# A minibinder against a P/Homo B domain

The binder covers a strand and its neighbouring loops on a P/Homo B domain-containing protein from a Saprospiraceae bacterium, a surface mixing hydrophobic and charged side chains.

Target sequence: MEYWKKRVINKQIPDNDPNGLIDRINIDKNLTVKKVSVEVNISHSFTGDLSIELTSPDGINKTLLEPSRIPGTNLSSVFKGAITRVFKDINAEGEWTIKVIDSGARDSGMLIDWTLQLELESQEETEIFINDVASLHSIQRCHQGGKIVEMSAFVKIFHSHIGDMTINLISPSGRTLLLHQKVGGSIPHLVKSFDSTVLKSFVGDYAKGLWTLKITDSLKGDTGRLVKWKLDIKTSE

Starting binder: MSGIRIRIGPTDPKTGRTSIIVRDENGRTIEAELKKTPEELIALLRSAETIEDVRRIIEEEKDPDSEIKELPPGAPLRLRR

Every structure and binding change here comes from computer prediction, with nothing measured in the lab. Each design mutates the template, meaning the best binder so far.

## The first helix and outer loops

The Ile42Leu/Gly74Tyr variant is predicted to bind less avidly than the template. In the binder's first helix, Leu42 keeps isoleucine's contact with target Ile139 but loses His137, suggesting that branching matters here. Loop residue Tyr74 settles against target Leu31, which glycine only grazes. Either mutation could be responsible, and both are dropped.

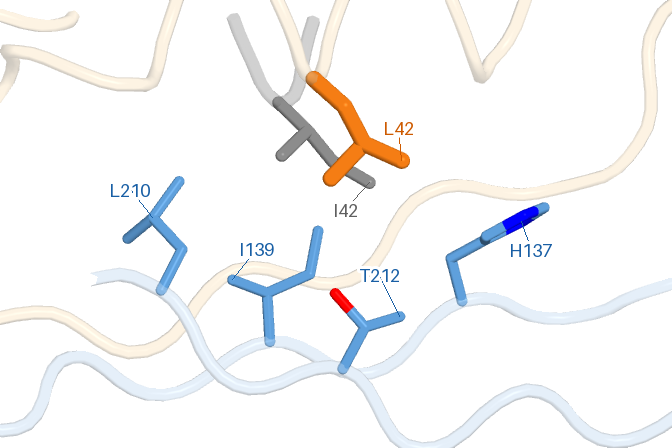
Ile42Leu, old side chain gray and new orange, with target His137, Ile139, Leu210 and Thr212 in blue. Dashes in these pictures mark polar contacts in a single prediction; the description keeps to bonds found in a majority of the models.

The Arg46Asp/Glu59Lys variant should bind more tightly, by prediction, and becomes the template. Helix position 46 keeps its backbone hydrogen bond to target Arg141, while 59 makes no lasting contact. Binder Glu49 gains a salt bridge to Arg141, and both Glu49 and Ser2 now hydrogen-bond to target His143. Removing a positive charge near Arg141 plausibly helps, though neither mutation is tested alone.

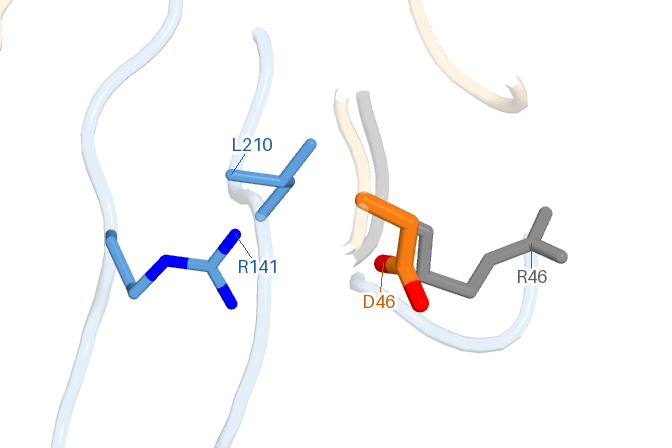
Arg46Asp with target Arg141 and Leu210.

Asn26Asp leaves the modelled complex about as stable as before. Asparagine in this binder loop only brushes target Asn30, and aspartate has no persistent partner, so little appears to be at stake. The template keeps Asn26.

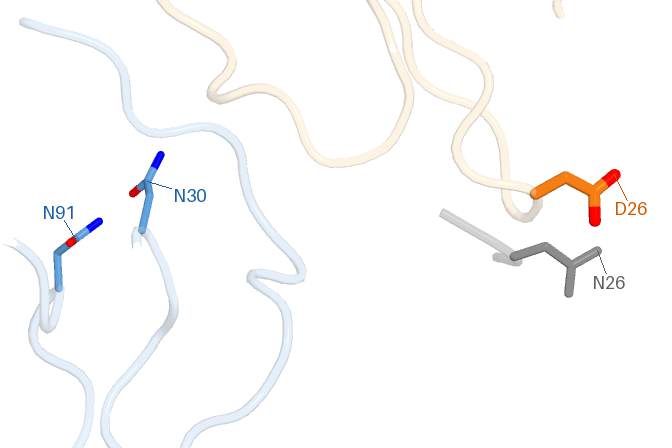
Asn26Asp with target Asn30 and Asn91.

## The C-terminal tail

The sequence containing Arg23Leu and Arg81Lys is predicted to bind far more loosely and is set aside. Strand residue Arg23 gives up a marginal contact with target Gln123. Terminal Arg81 lies against target Phe129 and Ile130, whereas lysine finds no stable hold. Arginine's flat guanidinium may suit that surface better, but the two effects cannot be separated.

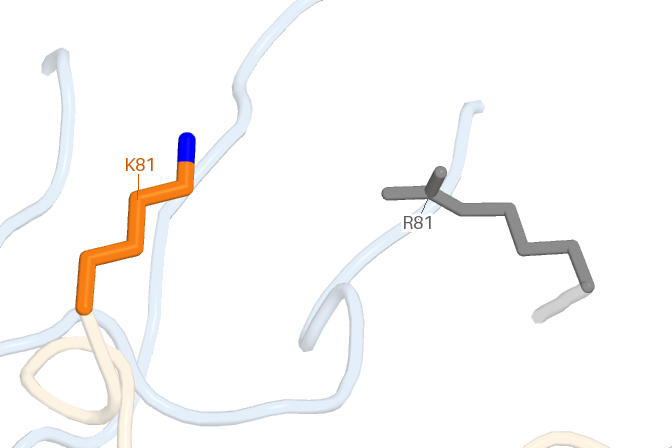
Arg81Lys, with the old binder laid onto the new pose and no target residue near enough to draw.

Following Thr18Val and Leu79Phe, the target is expected to be bound better, and both enter the template. Strand position 18 stays out of contact. In the tail, Leu79 rests on target Thr126, whereas Phe79 reaches Ile128 and Leu136 and makes a backbone hydrogen bond to Asn131. The larger ring probably covers this hydrophobic patch better, though Val18 may contribute. Binder Arg7, Arg23 and Asn26 also gain contacts with target Ile128, Thr126 and Lys29, respectively.

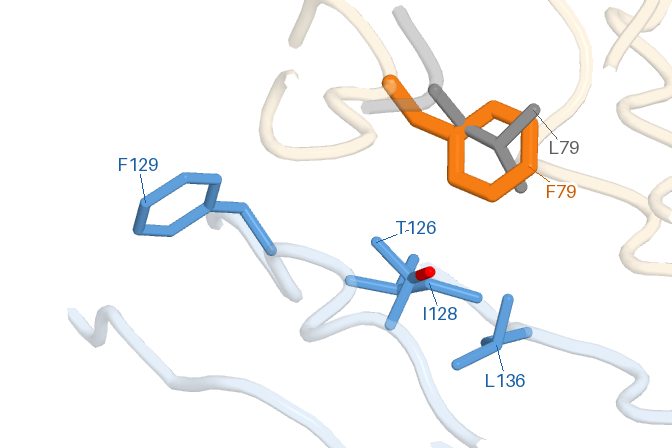
Leu79Phe with target Thr126, Ile128, Phe129 and Leu136.

## The N-terminal strand and surrounding loops

The computed verdict on Arg5Asn is much weaker binding, so it is discarded. From the binder's first strand, Arg5 lies along target Glu124 and Gln140, hydrogen-bonding to the latter. Asparagine merely skims Ser138 and Ile139; the binder shifts, and its Arg23 and Asn26 lose contacts. Arginine's reach, and perhaps its charge beside Glu124, seem important.

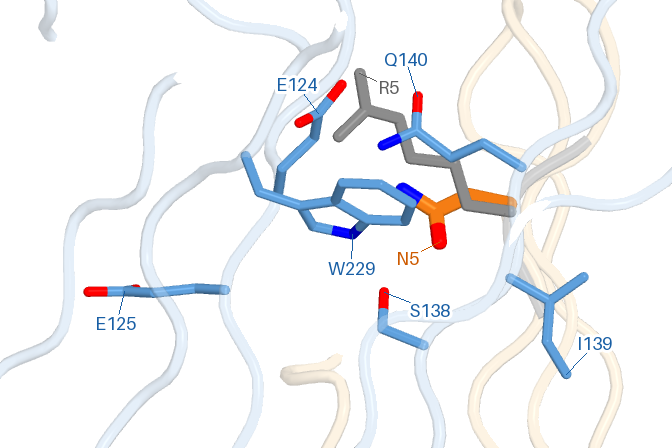
Arg5Asn with target Glu124, Ser138, Ile139 and Gln140.

The Ile4Lys/Arg28Asn variant is predicted to bind far less avidly and is not kept. Loop residue Ile4 hardly meets target Ile139, but lysine brings a positive charge close to Arg141. In the third strand, Asn28 trades arginine's salt bridge with target Glu93 for a hydrogen bond to Asn30. Binder Ser2 and Glu49 also release His143. Both mutations look electrostatically costly.

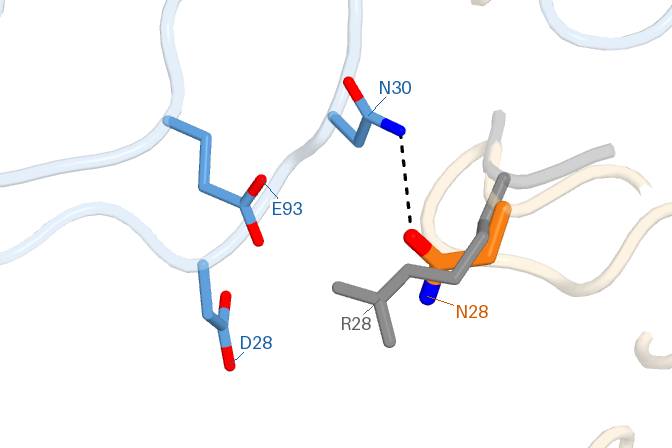
Arg28Asn with target Asp28, Asn30 and Glu93.

The Ser47Glu/Leu77His variant should bind less tightly, according to the model, and the template stands. Loop position 47 stays at the fringe of target Arg141, so the added acid gains no salt bridge. Tail residue Leu77 nestles against target Thr126 and Ile128, while the more polar histidine only grazes Ile128. Lost hydrophobic contact is the likelier cause.

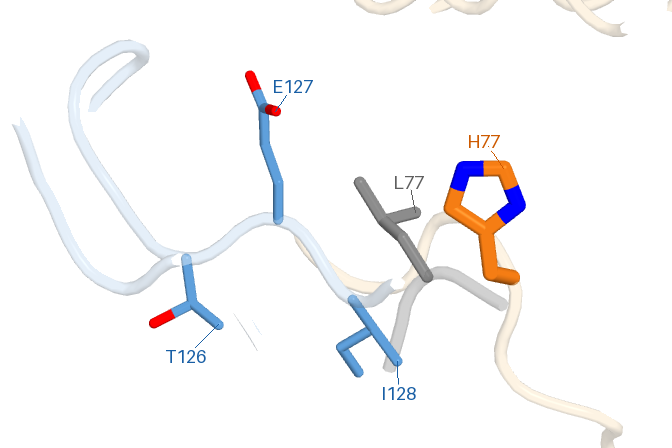
Leu77His with target Thr126, Glu127 and Ile128.

Met1Gly with Asp46His strongly destabilizes the predicted complex, and neither is retained. Binder Met1 fits among target Gln140, Arg141, Cys142, Trp211 and Leu231; glycine leaves that site empty, and neighbouring Ser2 loses its hydrogen bonds. His46 preserves the backbone bond to Arg141. The missing methionine probably dominates, though losing the acid may add to the cost.

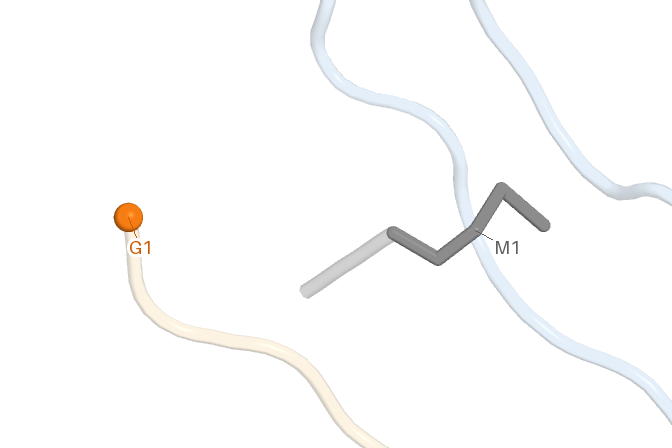
Met1Gly, with the old binder laid onto the new pose and no target residue near enough to draw.

The sequence containing Ile8Thr is computed to bind far more loosely, so Ile8 stays. Both residues pair this binder strand with the backbone of target His137. Threonine adds a hydrogen bond to His137 but gives up isoleucine's contact with Ile139. The polar gain apparently cannot replace hydrophobic packing.

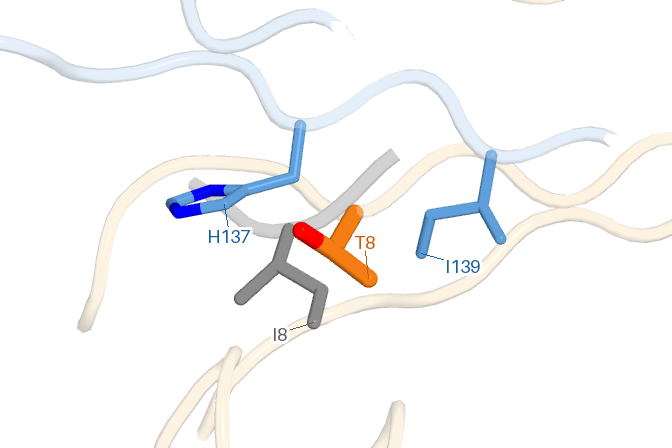
Ile8Thr with target His137 and Ile139.

## The tail and the binder's strands

Following Gly27Ala and Leu77Arg, the target is expected to be bound worse, and both are dropped. Strand residue Ala27 loses glycine's faint contact with target Asn30 and Leu31. Arg77 makes a backbone hydrogen bond with target Thr126 but abandons leucine's packing there and at Ile128. The binder shifts, loosening its Arg23 and Asn26. Either mutation could drive this.

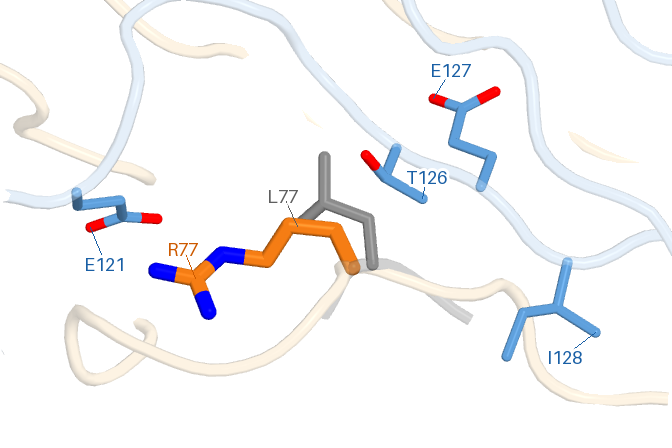
Leu77Arg with target Glu121, Thr126, Glu127 and Ile128.

For Gly74Asp with Leu77Phe, the modelled verdict is weaker binding, leaving the template unchanged. Asp74 loses glycine's slight contact with target Thr32, and binder Asn26 and Pro73 let go of Asn30. Phe77 retains target Thr126 but misses Ile128. Every replacement for Leu77 weakens that Ile128 contact, suggesting that leucine's shape suits it, although each comes with a second mutation.

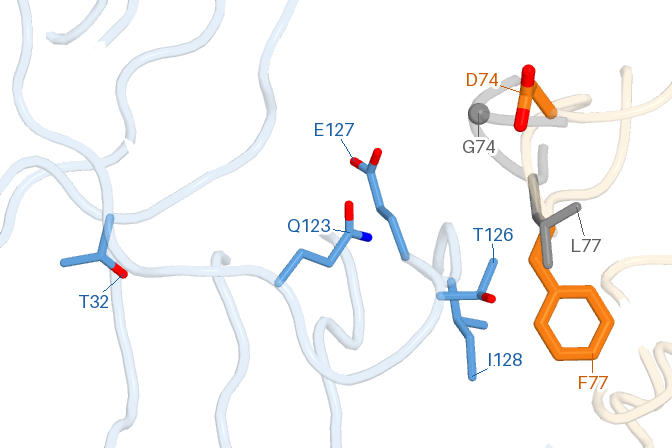
Leu77Phe and Gly74Asp with target Thr32, Thr126 and Ile128.

The Arg7Lys/Leu45Glu variant is predicted to bind far less avidly and is abandoned. In the template, strand residue Arg7 lies against target Ile128 and hydrogen-bonds to Ser138, while helix residue Leu45 lightly touches Arg141 and Leu210. The variant cannot be placed reliably, so its contacts are unknown. Lysine may not reproduce arginine's interactions, or glutamate may disturb the binder's fold.

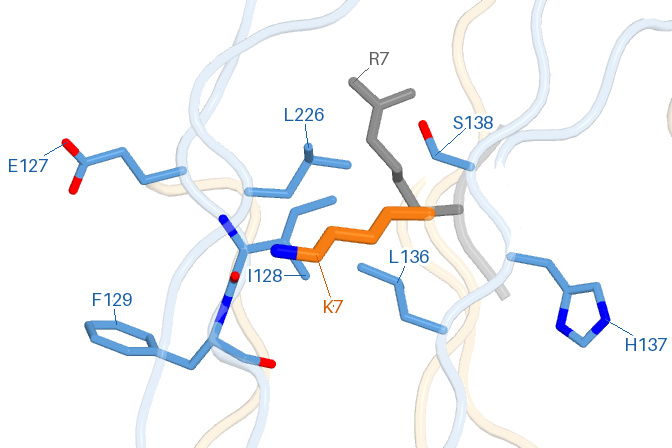
Arg7Lys, laid onto the earlier design's pose, with target Ile128, Leu136 and Ser138.

The Arg23His/Pro38Tyr variant should bind much less tightly, by prediction, and is also left behind. Binder Arg23 rests on and hydrogen-bonds to target Thr126, and helix residue Pro38 sits against His137. Again, no trustworthy arrangement emerges. Histidine could be too short or tyrosine too bulky, but both explanations are conjecture.

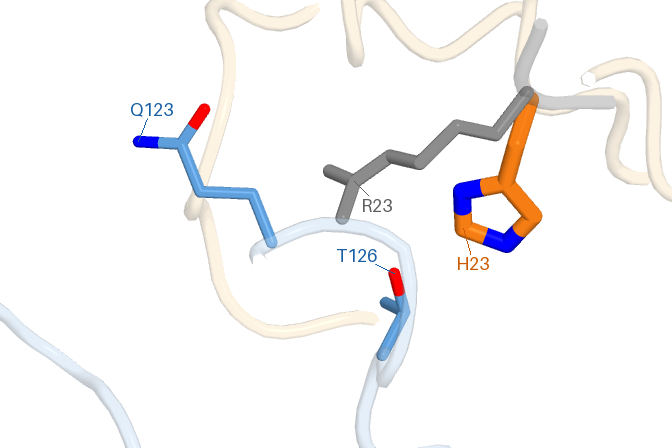
Arg23His with target Gln123 and Thr126.

## The second helix and a rim loop

Glu61Asp stabilizes the predicted complex and joins the template. Neither acid at this second-helix position holds a target contact, and binder Asn26 and Pro73 actually lose contacts with target Lys29 and Asn30, respectively. The contacts do not explain the gain.

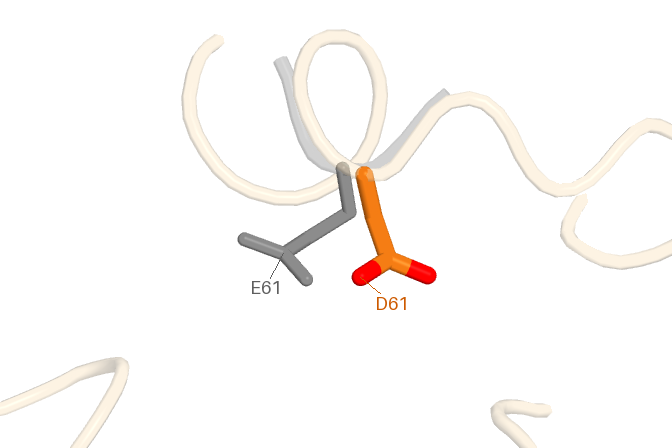
Glu61Asp, with no target residue near enough to draw.

The sequence containing Glu25Tyr is expected to bind more loosely and is not adopted. Loop residue Glu25 makes a backbone hydrogen bond to target Gln123, which tyrosine loses. Farther away, binder Met1 slips from target Leu231 and Ser2 from His143. The ring may alter how the loop, and with it the binder, sits.

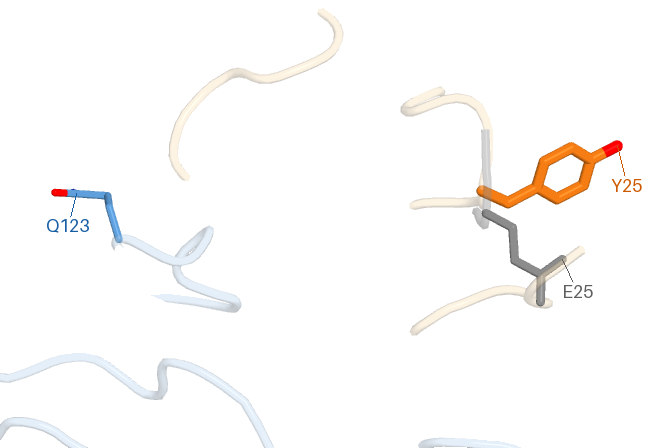
Glu25Tyr with target Gln123.

## What this surface asks of a binder

The best design carries Thr18Val, Arg46Asp, Glu59Lys, Glu61Asp and Leu79Phe. It is predicted to bind far better than the start, with a confidently modelled interface.

Final binder: MSGIRIRIGPTDPKTGRVSIIVRDENGRTIEAELKKTPEELIALLDSAETIEDVRRIIKEDKDPDSEIKELPPGAPLRFRR

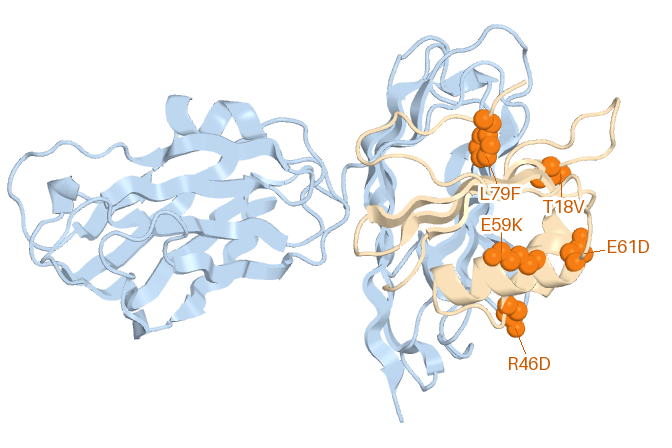
The final complex, target pale blue and binder pale orange, with side chains that differ from the start as orange spheres.

The predictions favor a binder strand that pairs with target His137 to Arg141, with hydrophobic Ile6 and Ile8 covering target Ile139 and a long Arg5 reaching Gln140. Single mutations support Arg5, Ile8 and loop residue Glu25 most directly.

Paired mutations suggest keeping binder Met1 against target Trp211 and Leu231, Leu77 and aromatic Phe79 over target Ile128, and binder arginines 7, 23 and 28, the last opposite target Glu93. Near target Arg141, the models favor acidic binder residues, with Glu49 forming the salt bridge and Asp46 nearby.

They disfavor added positive charge beside Arg141, shortened side chains at binder positions 1 and 5, and polar replacements for the hydrophobic contacts with target Ile128 and Ile139, even when a hydrogen bond is gained in exchange.